# Recognition of a Phyllobacterium carrier domain by a helical minibinder

The target, a carrier domain-containing protein from Phyllobacterium: MNRQQVREKIIEAYQEVISTSKSLAKVDLTDDTKLFESGLDSLGFAILFAKLHDDLGWDPFSLTEAPFEPETFGDFVAFYADNQP

The starting binder, 94 residues long: MSEEERILIARFLRLLRLVLSGKISPEDAEELVEEEVKKEISDEGKSSERAEIYRERAPSFKKLLEKLRNEKARETIAKVIFRGRFFFRRMEAA

Co-folded model of the target and the binder:
């Protein structure tokens, strides 16, 4: 998948996760959006990771030992896009 | 988020870690969450902040636990939680 395709899949998954709870405030994700300001909390991210594995059929955590320390949505997308099967 | 919501999220993540480590089955964790929901919603605190937070956050967590009935899903999520442990720690501190 190219980077834009990965990005679109992540946005789709995010929208489904954020919509499952009315207490979570959806935001428009841009590459500069800080992840801690995305409307998701730690539980929300755990659910998002699980959903992305289901939707993609893979995860980058199994494919690289690189540290997972993204600050922005752009960093998050890059981690997935740069670590595909 | 409120202190009550922070406490609930921490409890759910602790339960998740117990499931991922094999100390409790996903099915047993689902039952524990369901019992907590019934207690918090049906008690005199039905309109309380706690009851509202359970009503809003428990369904998605139960859905995650349902997925974790699958062993491969448990292995994947355990890896993610471990690899992202500093990310989760920073987020919980914020």
């Amino acid at each position: 998948m190219n980077r834009q395709q990965v990005r679109e899949k992540i946005i789709e998954a995010y929208q489904e996760v954020i919509s499952t709870s009315k207490s979570l405030a959806k935001v428009d994700l841009t590459d500069d959006t800080k992840l801690f300001e995305s409307g998701l909390d730690s539980l929300g991210f755990a659910i998002l990771f699980a959903k992305l594995h289901d939707d993609l059929g893979w995860d980058p955590f199994s494919l690289t030992e690189a540290p997972f320390e993204p600050e922005t949505f752009g960093d998050f997308v890059a981690f997935y896009a740069d670590n595909q099967p | 988020m409120s202190e009550e919501e922070r406490i609930l999220i921490a409890r759910f993540l602790r339960l998740l870690r117990l499931v991922l480590s094999g100390k409790i089955s996903p099915e047993d964790a689902e039952e524990l969450v369901e019992e907590e929901v019934k207690k918090e919603i049906s008690d005199e605190g039905k309109s309380s902040e706690r009851a509202e937070i359970y009503r809003e956050r428990a369904p998605s967590f139960k859905k995650l636990l349902e997925k974790l009935r699958n062993e491969k899903a448990r292995e994947t999520i355990a890896k993610v939680i471990f690899r992202g442990r500093f990310f989760f720690r920073r987020m919980e501190a914020a």

The site centers on a hydrophobic surface formed by target Phe36, Leu43, Phe45, Ile47, Phe49, Phe61 and Phe68. Around it lie the acidic Asp41 and Asp54, a polar loop from Ser21 to Ser23, and exposed backbone from Thr64 to Pro70. The binder approaches mainly with helices 3 and 4, assisted by helix 1.

Each round makes one or more replacements in the baseline, the best design so far, and is compared with it. All structures and changes in binding are computed predictions, unconfirmed by measurement.

## The binder's tail and the target's serine loop

In round 1, Ala94Asn is predicted to be harmless. The binder's last residue has no steady contact as alanine and only grazes target Phe36 as asparagine. The baseline stands.

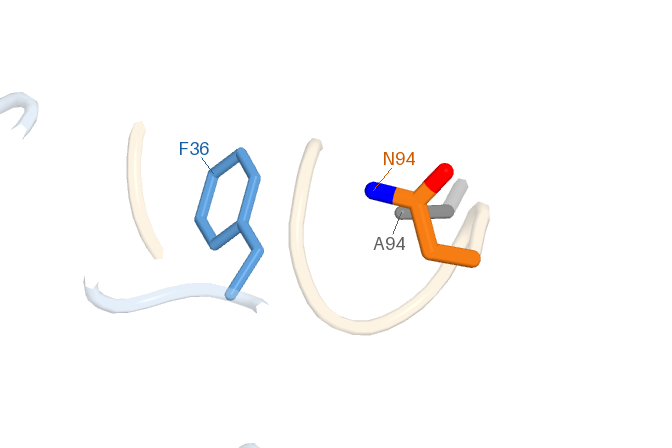
Ala94Asn near target Phe36, with the old side chain gray, the new one orange and target residues blue. In every panel, a dashed line is a polar contact in that particular model; a bond that most other predictions lack is treated as absent in the text.

Round 2 combines Lys38Glu, Ser60Asp, Thr76Val and Glu92Leu, which leave predicted binding about level and are not kept. Binder position 38 stays off the interface, Val76 still meets target His53, and Leu92 makes a backbone hydrogen bond to target Ser42. The new Asp60 bonds to target Ser21, but binder Glu56 loses target Lys22, so gains and losses may cancel.

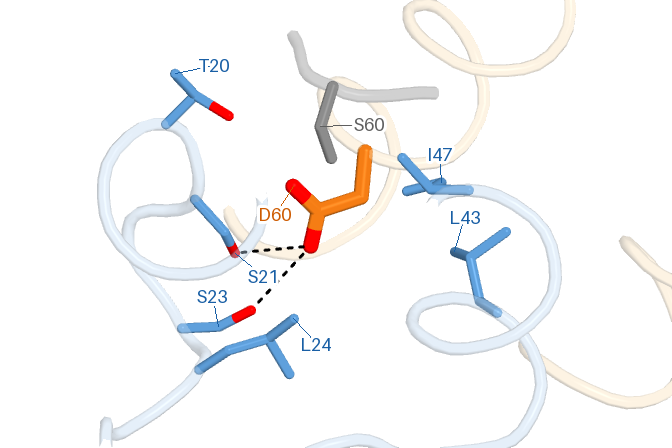
Ser60Asp with target Thr20, Ser21, Ser23, Leu24, Leu43 and Ile47.

Glu56Asp, in round 3, is predicted to boost binding. The glutamate rests against target Lys22 and bonds to its backbone. Aspartate preserves this and adds hydrogen bonds to target Ser21 and Ser23, including the backbone of the latter. The shorter side chain apparently places its carboxylate where the loop's hydroxyls and amides converge. This design becomes the baseline.

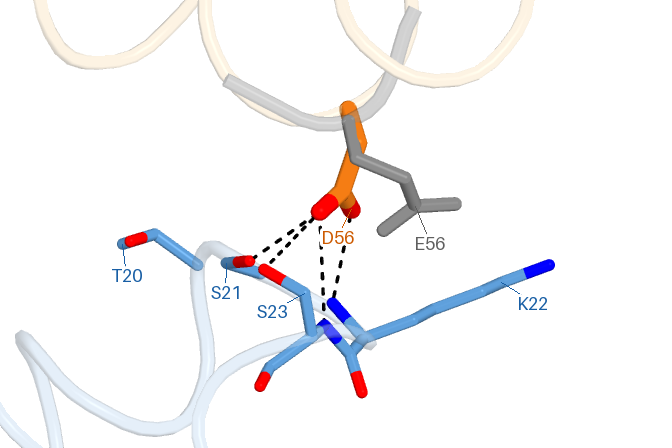
Glu56Asp with target Thr20, Ser21, Lys22 and Ser23.

## The target's aspartates and exposed backbone

Round 4 tests Lys67Leu, which is predicted to impair binding severely and is dropped. Binder Lys67 forms a salt bridge with target Asp54, whereas leucine lies against target Ala50. The new hydrophobic contact seems poor compensation for the lost charge pair.

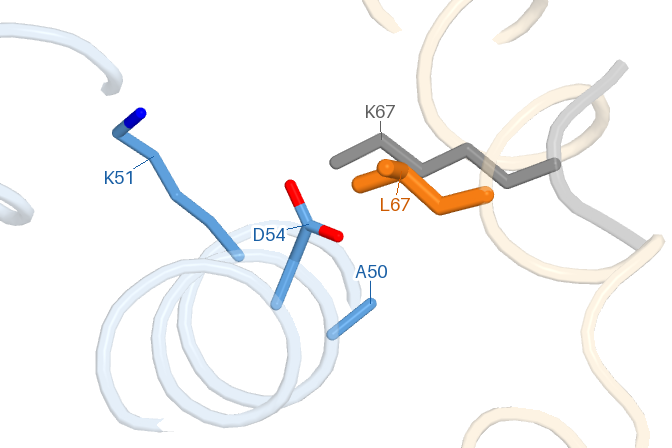
Lys67Leu with target Ala50, Lys51 and Asp54.

Round 5 brings Arg57Lys, Lys67Arg, Lys79Phe and Arg83Gln, a set that is far inferior by the score and is discarded. The salt bridges to target Asp41 and Asp54 survive, but Phe79 gives up the lysine's hydrogen bond to target Ser62. Gln83 keeps the arginine's bond to the backbone of target Thr64, loses those to Phe61 and Ala66, and gains a main-chain bond with Phe68. No single replacement can be blamed.

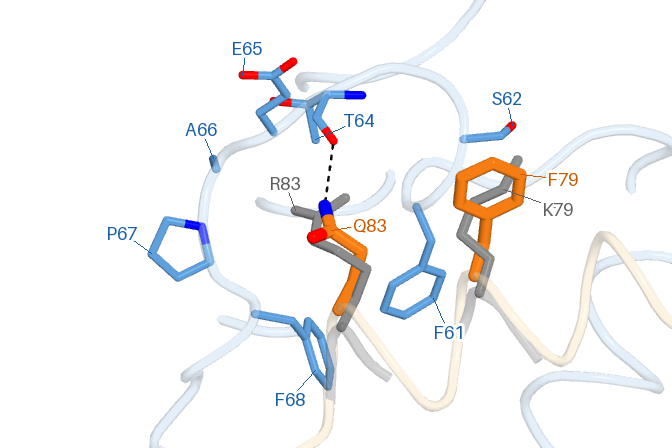
Arg83Gln and Lys79Phe with target Phe61, Ser62 and Thr64 through Phe68.

Arg57Leu, alone in round 6, is predicted to diminish binding sharply and is not retained. Arginine lies against target Leu24 and pairs with target Asp41, while leucine merely brushes target Ser21. Binder Asp56 also loses its bond to the backbone of target Ser23. Both reach and positive charge probably matter at position 57.

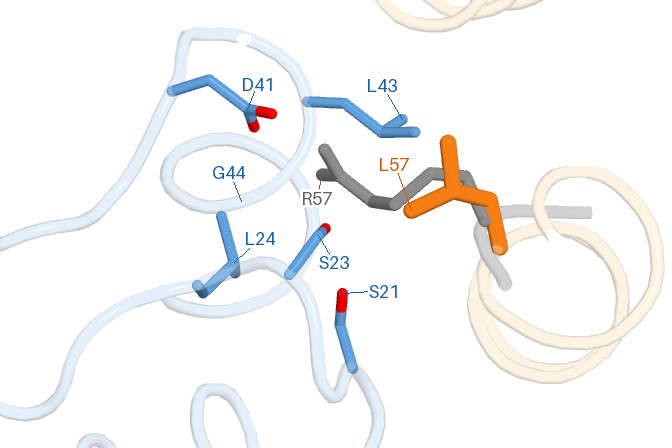
Arg57Leu with target Ser21, Ser23, Leu24, Asp41 and Leu43.

In round 7, Phe61Tyr, Lys67Arg, Arg83His and Met91Thr are together predicted to be very harmful, and the baseline remains. Binder Tyr61 still meets target Leu43, and Arg67 keeps its salt bridge, though close to the like charge of target Lys51. His83 loses the arginine's backbone bonds, and Thr91 loses the methionine's packing against target Phe36, Asp41, Ser42 and Phe45. These shorter side chains are plausible causes, but neither is tested alone.

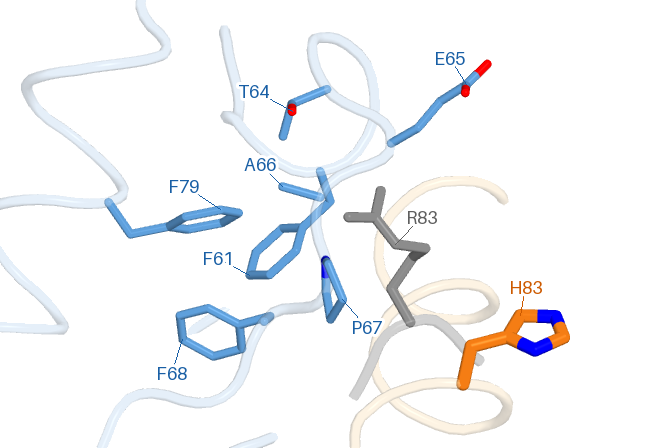
Arg83His with target Phe61, Thr64 through Phe68, and Phe79.

## Helix 4 on the aromatic surface

Round 8 makes Phe87Ala, which is predicted to impair binding greatly and is set aside. The binder's ring sits among target Leu35, Phe36, Phe45, Phe68 and Pro70. Alanine reaches only Phe68, presumably leaving this hydrophobic pocket largely unfilled.

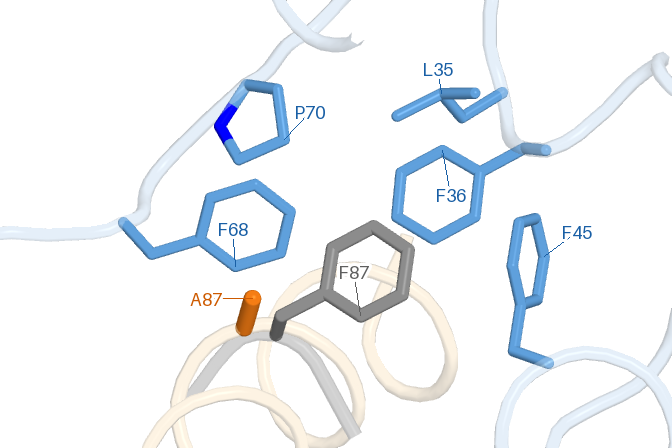
Phe87Ala with target Leu35, Phe36, Phe45, Phe68 and Pro70.

Round 9 joins Glu75Arg, Val80Ala, Arg83Gln and Phe87Trp, and the combination is predicted to improve binding. Trp87 keeps the phenylalanine's partners, extends to target Glu69 and hydrogen-bonds to the backbone of target Pro70, which an indole NH can do and a phenyl ring cannot. Gln83 bonds to the backbone of target Thr64, Ala66 and Phe68. Ala80 touches target Phe49 and Phe61 as valine did, and position 75 stays off the interface.

Tryptophan is an attractive explanation, but the credit belongs to the group, especially since Arg83Gln also appears in the unfavorable round 5. All four replacements enter the baseline.

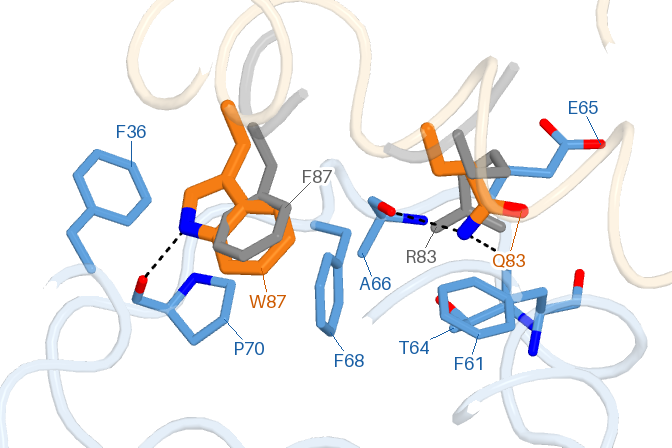
Phe87Trp and Arg83Gln with target Phe36, Phe61, Thr64, Glu65, Ala66, Phe68 and Pro70.

Arg90Tyr, in round 10, is predicted to be strongly harmful and is left behind. Binder Arg90 rests on target Phe36 and forms a salt bridge with target Glu71. Tyrosine spreads over target Phe36, Asp41, Ser42 and Phe45, but the bridge disappears and contacts at binder positions 56, 57 and 83 thin out. The added packing seems to come with a less favorable overall fit.

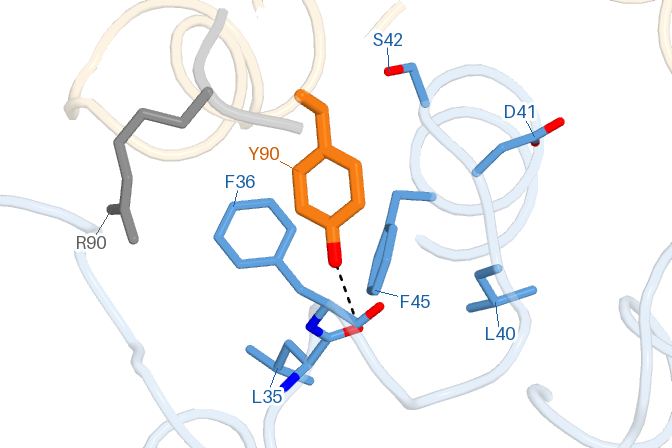
Arg90Tyr, with the old binder laid onto the new pose, beside target Leu35, Phe36, Asp41, Ser42 and Phe45.

## The flanks of the hydrophobic surface

Round 11 introduces Glu5Trp, Ile9Leu, Asp56Tyr and Arg57Val, which are predicted to diminish binding greatly and are not adopted. Leu9 still meets target Leu43, but Trp5 forfeits a hydrogen bond to target Ser23. Tyr56 lies along the serine loop without the aspartate's bonds, and Val57 cannot pair with target Asp41. The polar losses fit the lessons of rounds 3 and 6, though their shares cannot be separated.

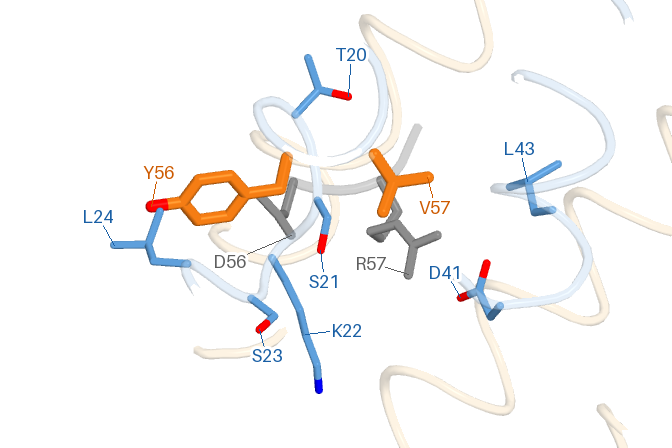
Asp56Tyr and Arg57Val with target Thr20 through Leu24, Asp41 and Leu43.

With Ser60Trp, Lys67Asn, Trp87Val and Met91Val, round 12 is far inferior by the score, and the baseline holds. The model cannot place this binder reliably, so its contacts are unknown. Removing the charge that faces target Asp54 while shrinking two large hydrophobic side chains could account for the result.

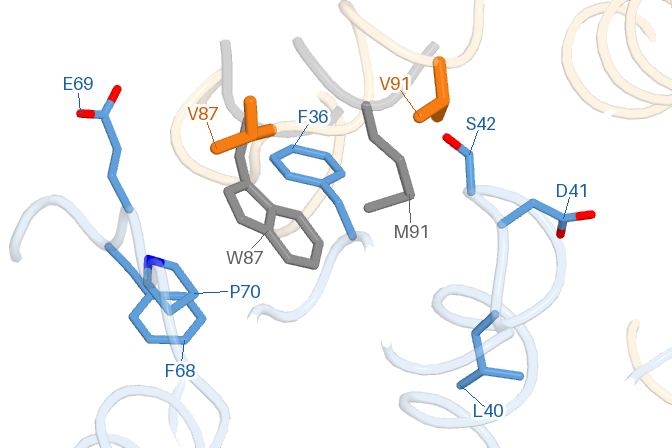
Trp87Val and Met91Val with target Phe36, Asp41, Ser42, Phe68 and Pro70.

Glu92Asp, in round 13, is predicted to be harmless and is not taken up. The shorter acid no longer packs against target Ser42 but still hydrogen-bonds to it, suggesting that the packing adds little.

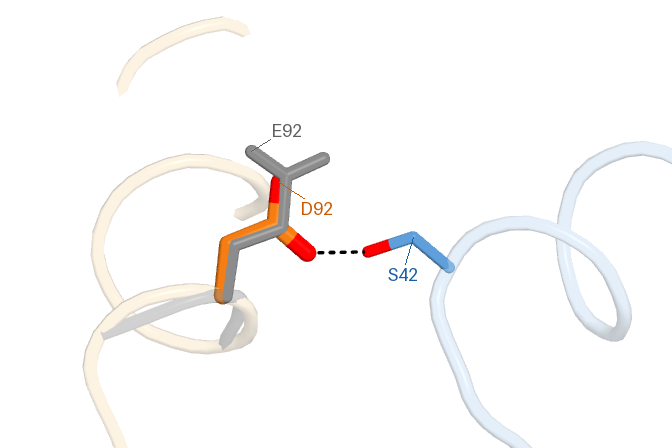
Glu92Asp beside target Ser42.

Round 14 isolates Phe61Tyr, which leaves predicted binding essentially unchanged, so the binder keeps its phenylalanine. Either ring rests on target Leu43, and the hydroxyl finds no target partner. This replacement is therefore unlikely to explain round 7 by itself.

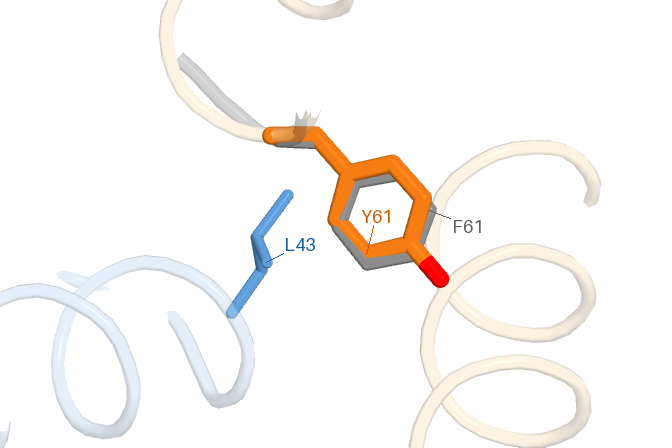
Binder Phe61Tyr beside target Leu43.

## The serine loop and the faces of the target helices

In round 15, Asp56Ala, Phe86Trp, Phe88Ile and Met91Leu are predicted to impair binding severely, and none is kept. Trp86, whose predecessor only skims target Glu69, gains broad contact from target Phe36 to Pro70. However, Ala56 loses the loop's hydrogen bonds, Ile88 loses steady contact, and Leu91 only grazes target Ser42. One enlarged contact apparently cannot offset these losses.

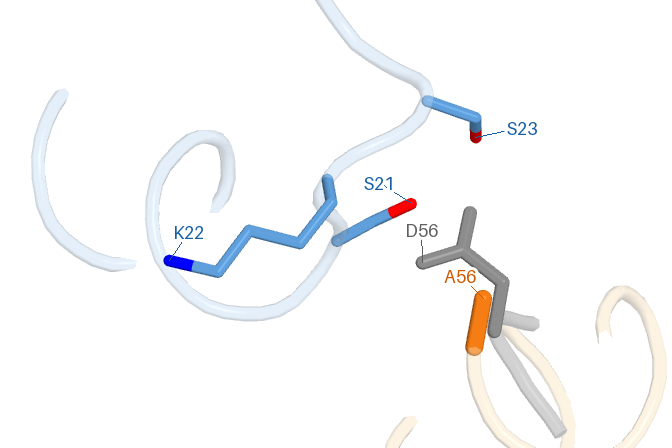
Asp56Ala with target Ser21, Lys22 and Ser23.

Phe88Ala, in round 16, is predicted to diminish binding steeply and is dropped. The binder's ring covers target Ser42, Phe45 and Phe49, none of which alanine steadily reaches. Since the branched isoleucine of round 15 also loses them, a large flat ring probably suits this spot.

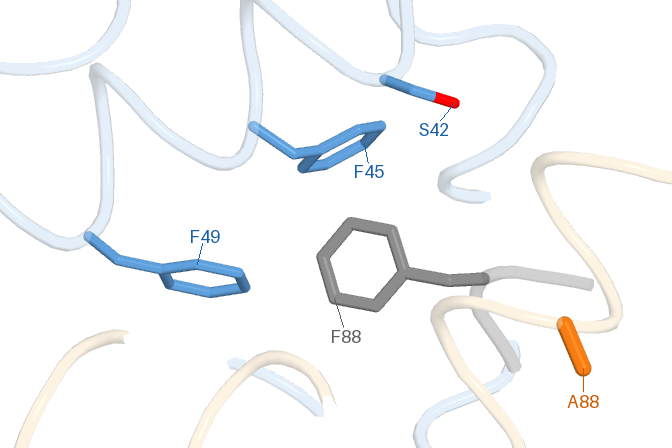
Phe88Ala with target Ser42, Phe45 and Phe49.

Round 17 groups Met1Ile, Ile9Val, Ala80Asn and Glu92Lys, which are predicted to be very harmful and are not carried forward. Ile1 and Val9 loosen contacts with target Asp41 and Leu43, respectively, and Lys92 leaves target Ser42. Asn80 puts a polar amide against target Phe49 and Phe61, while nearby binder Gln83 loses several contacts. Crowding or burial of that amide may contribute, but this is not isolated.

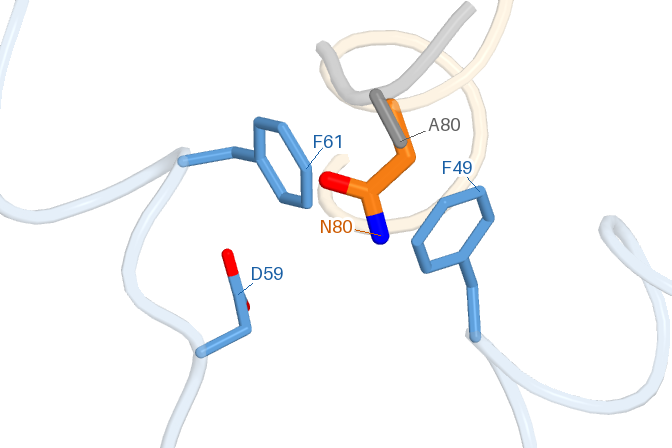
Ala80Asn with target Phe49, Asp59 and Phe61.

Leu13Phe, in round 18, is predicted to be neutral, and the baseline stays. Both side chains lie against target Ser42, and small contact shifts elsewhere in binder helix 1 bring no net benefit.

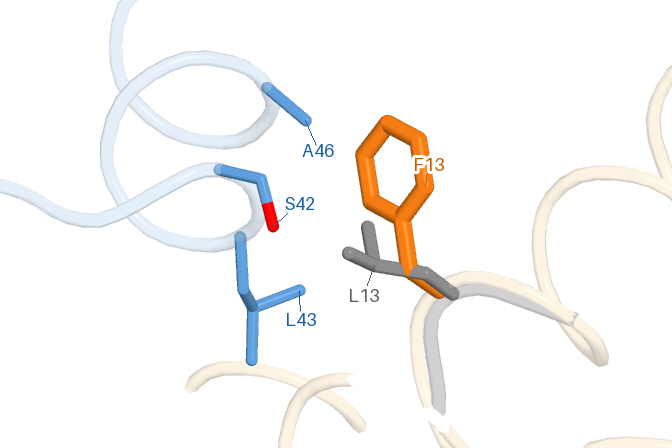
Leu13Phe with target Ser42, Leu43 and Ala46.

## The assembled interface

The best design is the baseline from round 9, carrying Glu56Asp, Glu75Arg, Val80Ala, Arg83Gln and Phe87Trp. It is far superior to the start by the score, and its interface is modelled with confidence.

Its sequence: MSEEERILIARFLRLLRLVLSGKISPEDAEELVEEEVKKEISDEGKSSERAEIYRDRAPSFKKLLEKLRNEKARRTIAKAIFQGRFWFRRMEAA

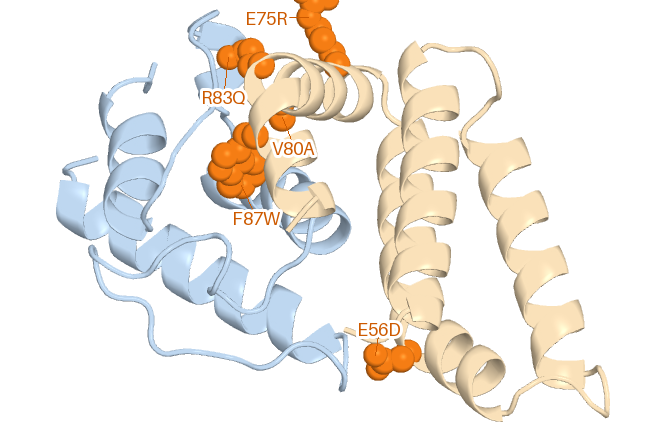
The whole final complex, with the target pale blue, the binder pale orange and side chains that differ from the start as orange spheres.

The predictions favor large aromatics at binder positions 87 and 88: tryptophan or phenylalanine in the pocket bounded by target Phe36, Phe45, Phe68 and Pro70, and phenylalanine over target Phe45 and Phe49. On the weaker evidence of grouped replacements, they also favor methionine at 91, a small nonpolar residue at 80, and glutamine or arginine at 83 to bond with the target's backbone.

Around this core, they favor a short acid, Asp56, for the target's serine loop, and long basic side chains at binder positions 57, 67 and 90 to meet target Asp41, Asp54 and Glu71. Binder positions 13, 61, 92 and 94 tolerate the modest changes tested singly. The changes to avoid are shrinking the central aromatics and trading the surrounding salt bridges for uncharged side chains, even when these add packing.